User: The target is a DUF4280 domain-containing protein from Negativicutes.

Target sequence: MDIRYVVRGGTVQCNRGSTPTRLNLPKSHGVYVNGKAVFNDKDQAADVNVMPFGTCGVTDGPCHPILFPVWKATKEDTLIKGRPAVISQSYLSCAVGGTITITKDGQLD

Starting antibody Fv, numbered sequentially along each chain: VH: EVQLLESGGGLVQPGGSLRLSCAASGFTFSSVTDSWVRQAPGKGLEWVSAILIYLGRTYYADSVKGRFTISRDNSKNTLYLQMNSLRAEDTAVYYCAKGYPDRPLRPFWGQGTLVTVSS VL: DIQMTQSPSSLSASVGDRVTITCRASQSISNSLNWYQQKPGKAPKLLIYAASSLESGVPSRFSGSGSGTDFTLTISSLQPEDFATYYCQQDRKTPLTFGQGTKVEIK

The predicted pose of the binder on its target:
Amino acid sequence: MDIRYVVRGGTVQCNRGSTPTRLNLPKSHGVYVNGKAVFNDKDQAADVNVMPFGTCGVTDGPCHPILFPVWKATKEDTLIKGRPAVISQSYLSCAVGGTITITKDGQLD
Amino acid sequence: EVQLLESGGGLVQPGGSLRLSCAASGFTFSSVTDSWVRQAPGKGLEWVSAILIYLGRTYYADSVKGRFTISRDNSKNTLYLQMNSLRAEDTAVYYCAKGYPDRPLRPFWGQGTLVTVSS
Amino acid sequence: DIQMTQSPSSLSASVGDRVTITCRASQSISNSLNWYQQKPGKAPKLLIYAASSLESGVPSRFSGSGSGTDFTLTISSLQPEDFATYYCQQDRKTPLTFGQGTKVEIK
């Protein structure tokens, strides 16, 4: 099993979005892989952690993510500041109808 | 295990009406995006209708617009398709597909219900 | 609406053959492309999502590739249980649309 933790520099894509975007982690949780801070499942705040994906194929207008509360398919036995770590297979749902997936985990620039 | 059960199919004359239901059972959250997809005998899959729960928006294929109505009873987690003014070309197996927040790219599919529109 | 065109409409192949099915979108859908397998009398079964991601429990002989408008499903070594019809489906833009299907027959 090839488990890849998602760190600062990771990128995401929405299946309904016109463009991928980079994840943000303004304040580190204090856990690092090769010097880059690791995300946990609560790092799902729109306009903080997850930036808009251009235009939305559902609304035909600008992306305004309405994100579900936590990342899913996380590494449940690896806790980053008490919360499961986000990994390359993790995803996040948008109530508009899109799905956000990891395109790069950030460990490879 | 999550299961979707379609019902309400059958034989109906042209111009008639049917109401299809899709009930979810098992350990399910409220779905985000629900759809009806049909397949005429020996033919491919054709999207029919969708409802986006959060936005409250409904979508229809041009071939059914004005005749079919998708709806949902959130208290029963049940999806409906009201089909009016049925035509012979509406003959198909109708599948429901329900997308959930914990597997949004991986909708559950029902086993289908057959609608036959014939004189 | 985005049209999805599959090729070929049908094919016959022997057990062990490499099989390639293509799908073309009428406009760019980035990687928002799914592949389904359907056997007679059964509901469609998801094989590949996001163009290249393998659904859990799907054998590794199945793979997907492509981006933009041109996509490919490959079965590296065809098995008898792979007799089925395969559909591509875009989920970039509502309404979601399917290719017309490719029937795979085992010689």

All structures and outcomes here are a model's predictions, plausible but not verified by measurement.

What does VH L105D with VL R92K do?

Model: Predicted affinity rises, and this candidate becomes the template. VH L105 rests against target N15 and T99, whereas aspartate hydrogen-bonds to both, which may suit these polar side chains better. VL K92 keeps only arginine's bond to the target G17 backbone. Neither edit can be credited alone.

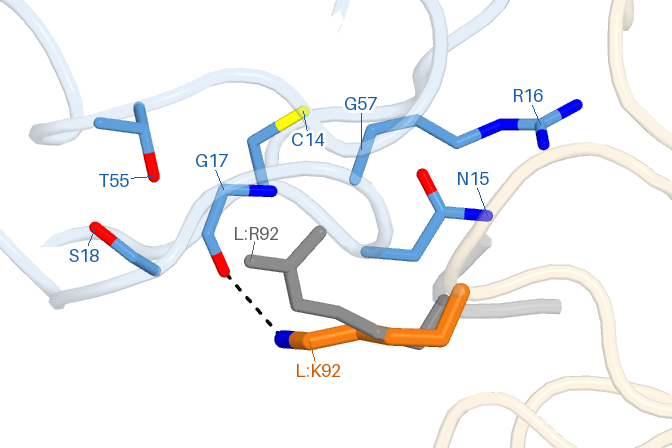
VL R92K near target N15, R16 and G17, with the old side chain gray, the new one orange and target residues blue. In every panel, a dashed line is a polar contact in that particular model; the discussion ignores those that don't recur across predictions.

User: What about VH P101V/P104R with VL L96T?

Model: Computed binding goes up, so all three are kept. VH R104 trades proline's contacts with target S93 and G97 for Y91 and T99, including a backbone hydrogen bond to T99. VH V101 still meets target F68, and VL 96 still only grazes target R16. Removing the prolines may let the loop settle better.

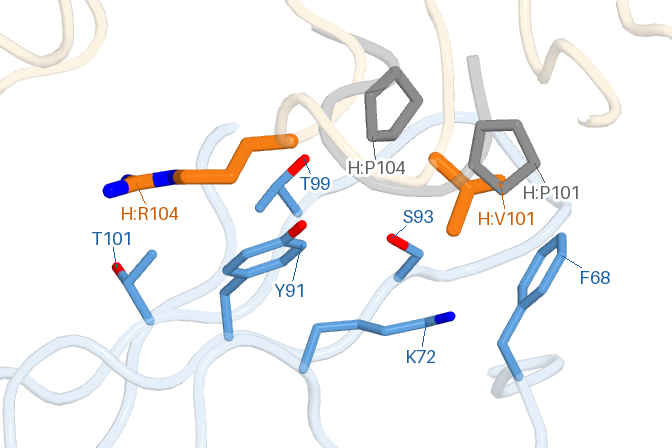
VH P101V/P104R near target F68, Y91 and T99, with the old binder laid onto the new pose.

User: And VH T33P/Y54F/L55V?

Model: Predicted affinity falls sharply, and the template stays. VH F54 keeps target A95 but loses I66, VH V55 still meets target V96, and VH P33 has no stable contact. Nearby VH V32 and L52 lose their hold on target F68, A95 and V96, suggesting a poorer fit over this hydrophobic patch.

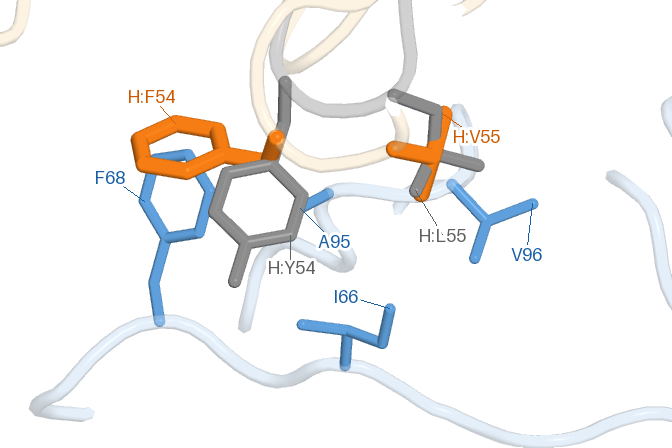
VH Y54F/L55V beside target I66, F68, A95 and V96.

User: How does VH V101A/R103K fare?

Model: It is predicted to be harmless but no better, so it is not kept. VH A101 retains target F68 and adds a backbone bond to S93. Lysine at VH 103, like arginine, only brushes target Y91, so little seems to be at stake there.

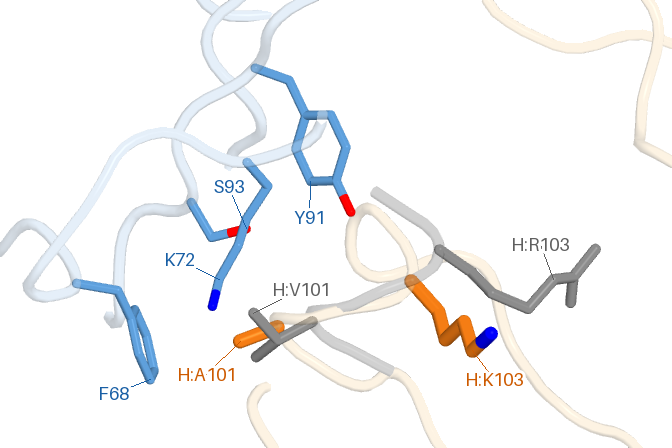
VH V101A/R103K near target F68, K72, Y91 and S93.

User: What happens with VH T33M?

Model: Predicted binding is improved, and the edit joins the template. Threonine hardly reaches target G97, while the longer methionine lies against target V58. That added hydrophobic contact is a likely reason, though VH D105 also gains a hydrogen bond to target S93.

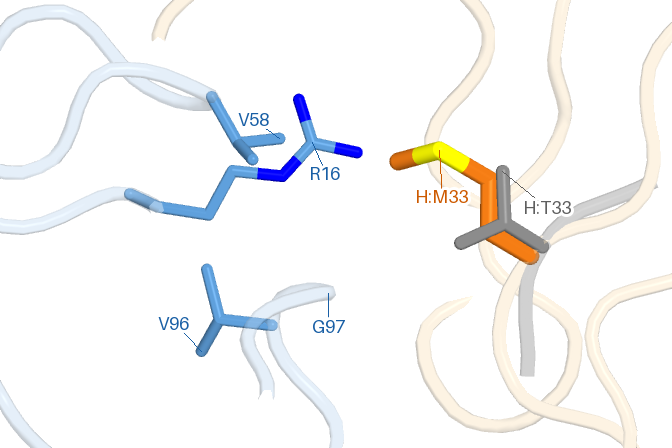
VH T33M among target R16, V58, V96 and G97.

User: And VH S30E/Y59F with VL S30L?

Model: This candidate is more likely to bind, by the model, and becomes the template. VH F59 sits against target V58 as tyrosine does. Neither serine has a lasting contact, whereas VH E30 skims target F68 and VL L30 skims target G17 and S18. These small changes do not clearly explain the gain.

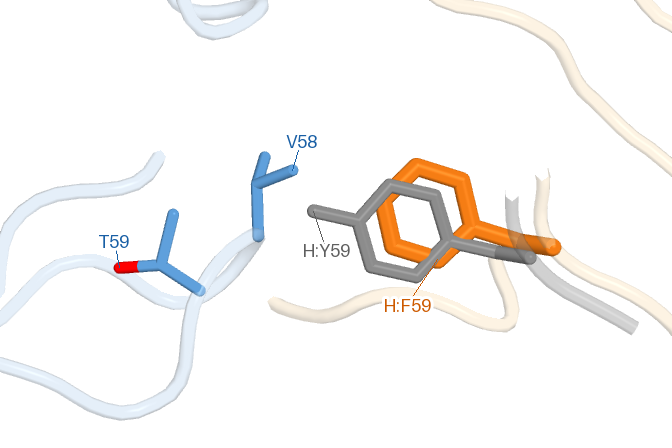
VH Y59F beside target V58 and T59.

User: What does VL D91L do?

Model: Computed binding goes down, so aspartate stays. VL D91 hydrogen-bonds to target N15 through both side chain and backbone, and to R16 through its backbone. Leucine keeps only the R16 bond. Its nonpolar side chain probably leaves the N15 amide short of a partner.

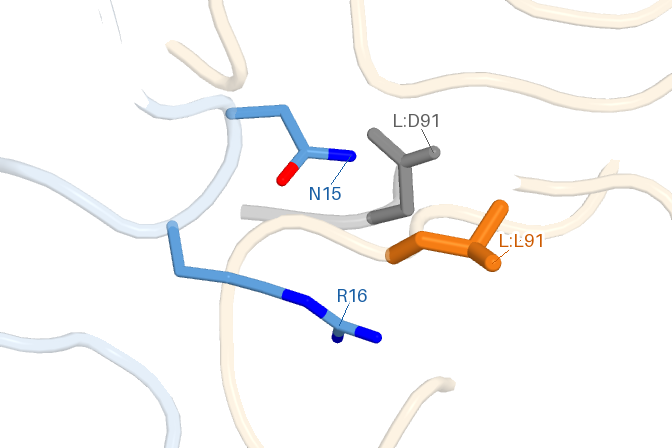
VL D91L beside target N15 and R16.

User: What about VH R57L with VL N31D/T96I?

Model: The set is predicted to be harmful and is dropped. VL D31 preserves the hydrogen bond to target Q13, VL I96 still grazes target R16, and VH L57 gives up a faint touch on target T59. The cost may be indirect: VL K93 loses its salt bridge to target D60, and VL D91 its backbone bond to target N15.

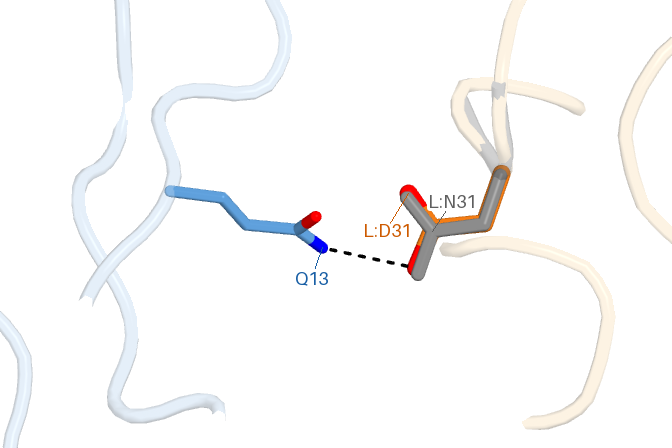
VL N31D next to target Q13.

User: And VH L52I?

Model: Predicted affinity falls, and leucine stays. Isoleucine keeps target V96 and adds V58, but VH L55 loses target I66 and A95. Branching closer to the backbone may displace that neighbor.

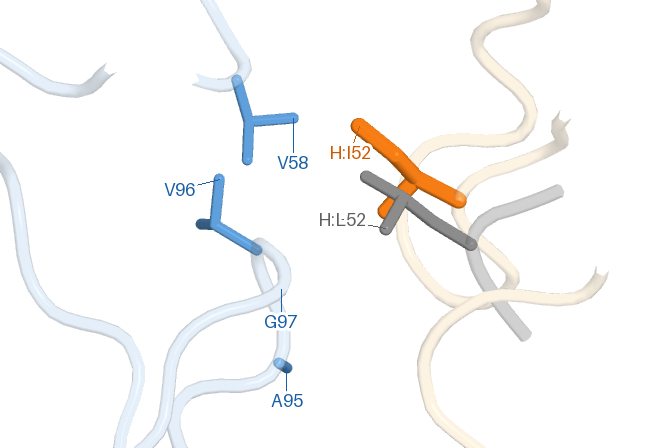
VH L52I near target V58, A95 and V96.

User: How does VL T94W fare?

Model: Predicted binding is greatly reduced, leaving the template as it is. Tryptophan keeps the backbone bond to target G57 but loses threonine's hydrogen bond to R16. It also leans on target V58 while VH M33 loses that contact, so the bulky ring may crowd out the methionine.

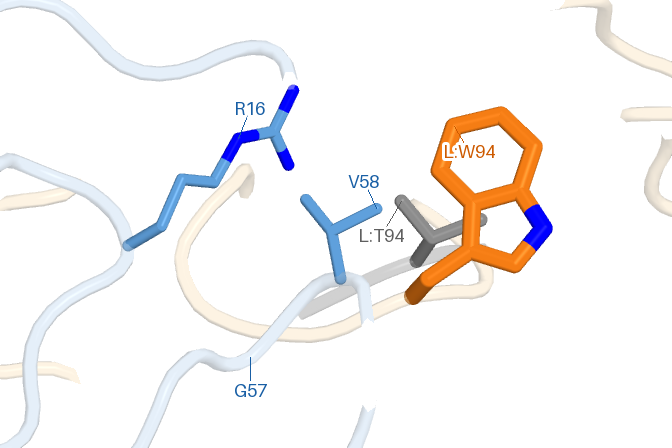
VL T94W near target R16, G57 and V58.

User: What about VH F59Y with VL D91Y?

Model: Computed binding goes down steeply, and neither is kept. VH Y59 adds a hydrogen bond to the target V58 backbone. VL Y91 lies against target N15 and R16 but lacks aspartate's bonds to N15. That loss, shared with VL D91L, is the likelier cause, though this pair does not isolate it.

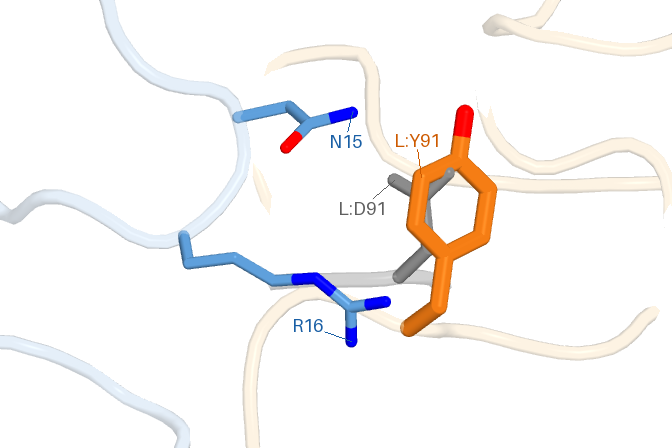
VL D91Y beside target N15 and R16.

User: And VH V101F with VL S32P/T94S?

Model: By the model, this candidate is far less likely to bind, and it is set aside. VH F101 reaches target L67, C94 and A95, but the pose shifts, and VH V32 and Y54 lose target F68. VL P32 loses serine's bond to the target N15 backbone, and VL S94 bonds to the target V58 backbone instead of R16. Added bulk or lost polar contacts could be responsible.

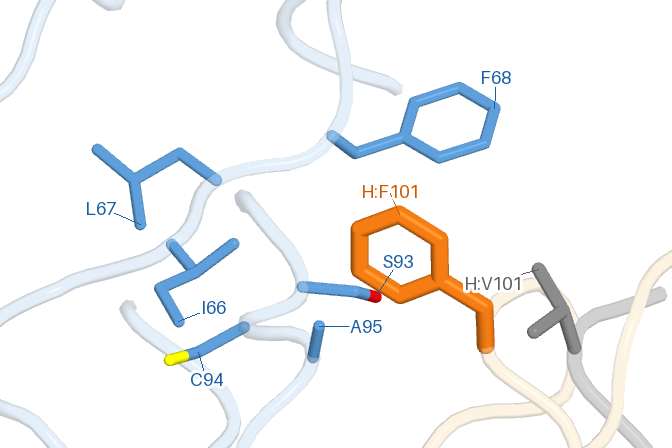
VH V101F near target L67, F68, C94 and A95, with the old binder laid onto the new pose.

User: What does VL T96Y do?

Model: Predicted binding is reduced, so threonine stays. Tyrosine turns a glancing contact with target R16 into close packing and a hydrogen bond. However, VH D105 loses its bond to target S93 and its packing against T99, and VL D91 its backbone bond to target N15. Those losses may outweigh the gain.

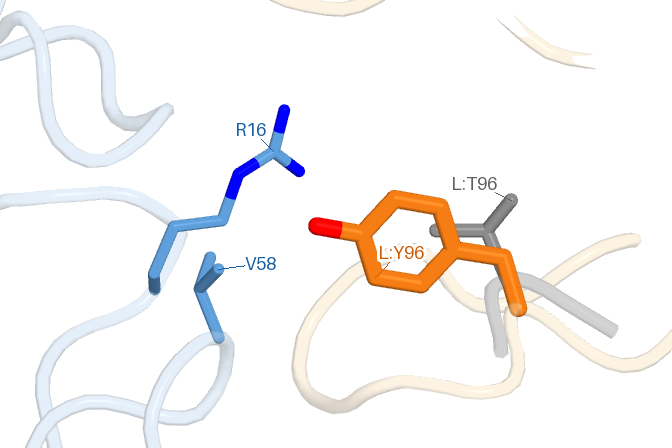
VL T96Y near target R16 and V58.

User: What about VH Y54I/L55K with VL T94A?

Model: These edits are predicted to be very harmful and are not kept. The model cannot place this candidate reliably, so its contacts are unknown. In the template, VH Y54 meets target F68, VH L55 covers target I66, A95 and V96, and VL T94 bonds to target R16. Putting a charge on that hydrophobic patch and removing threonine's hydroxyl are plausible costs.

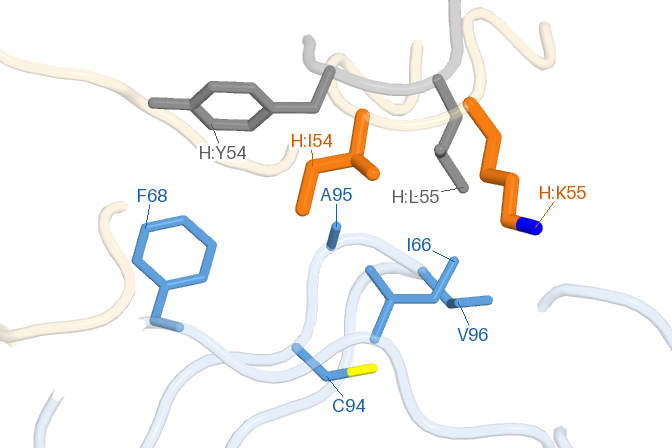
VH Y54I/L55K laid onto the template's pose, near target I66, F68, A95 and V96.

User: And VL D91Q?

Model: Predicted affinity falls, and the template stands. Glutamine keeps the backbone bond to target R16 but loses aspartate's bonds to N15. Polarity alone seems insufficient, so aspartate's shorter reach or its charge may matter.

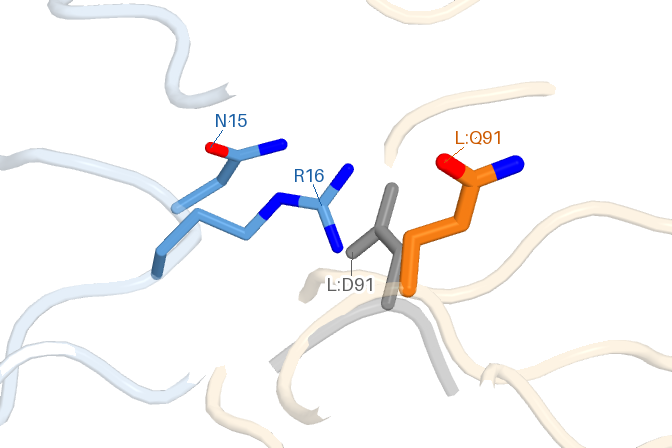
VL D91Q beside target N15 and R16.

User: Which design is best overall, and what does this target want?

Model: The best is the current template, carrying VH S30E/T33M/Y59F/P101V/P104R/L105D and VL S30L/R92K/L96T. Its predicted binding is greatly improved over the start, and its interface is modelled with confidence.

Final sequence: VH: EVQLLESGGGLVQPGGSLRLSCAASGFTFESVMDSWVRQAPGKGLEWVSAILIYLGRTFYADSVKGRFTISRDNSKNTLYLQMNSLRAEDTAVYYCAKGYVDRRDRPFWGQGTLVTVSS VL: DIQMTQSPSSLSASVGDRVTITCRASQSILNSLNWYQQKPGKAPKLLIYAASSLESGVPSRFSGSGSGTDFTLTISSLQPEDFATYYCQQDKKTPTTFGQGTKVEIK

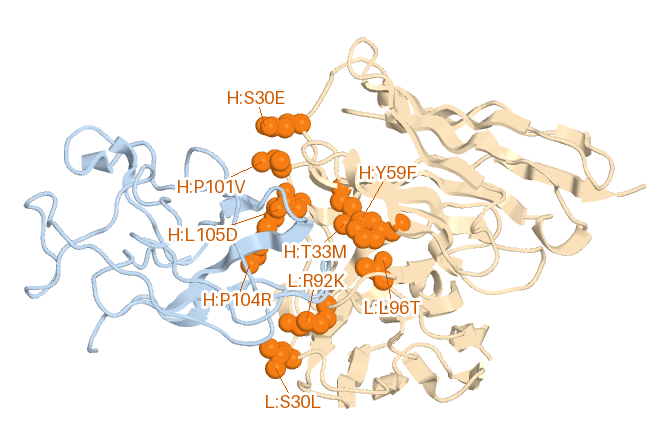
The whole final complex, with the target pale blue, the binder pale orange and side chains that differ from the start as orange spheres.

The predictions favor hydrophobic cover in two places. VH V32, L52, Y54, L55 and V101 spread over target I66, F68, A95 and V96, while VH M33 and F59 meet target V58. The long, flexible methionine is the only gain traced to a single edit.

Elsewhere they favor precisely placed polar groups: VL D91 and S32 for target N15, VL T94 for target R16, and VH D105 for target S93 and T99. Salt bridges join VH D102 to target K72 and VL K93 to target D60, and VH R104 lies along target Y91.

They disfavor every tried replacement of VL D91, every candidate altering VL T94 or the VH Y54 and L55 pair, isoleucine at VH 52 and tyrosine at VL 96. A new contact appears to be a poor trade when it dislodges well-placed neighbors.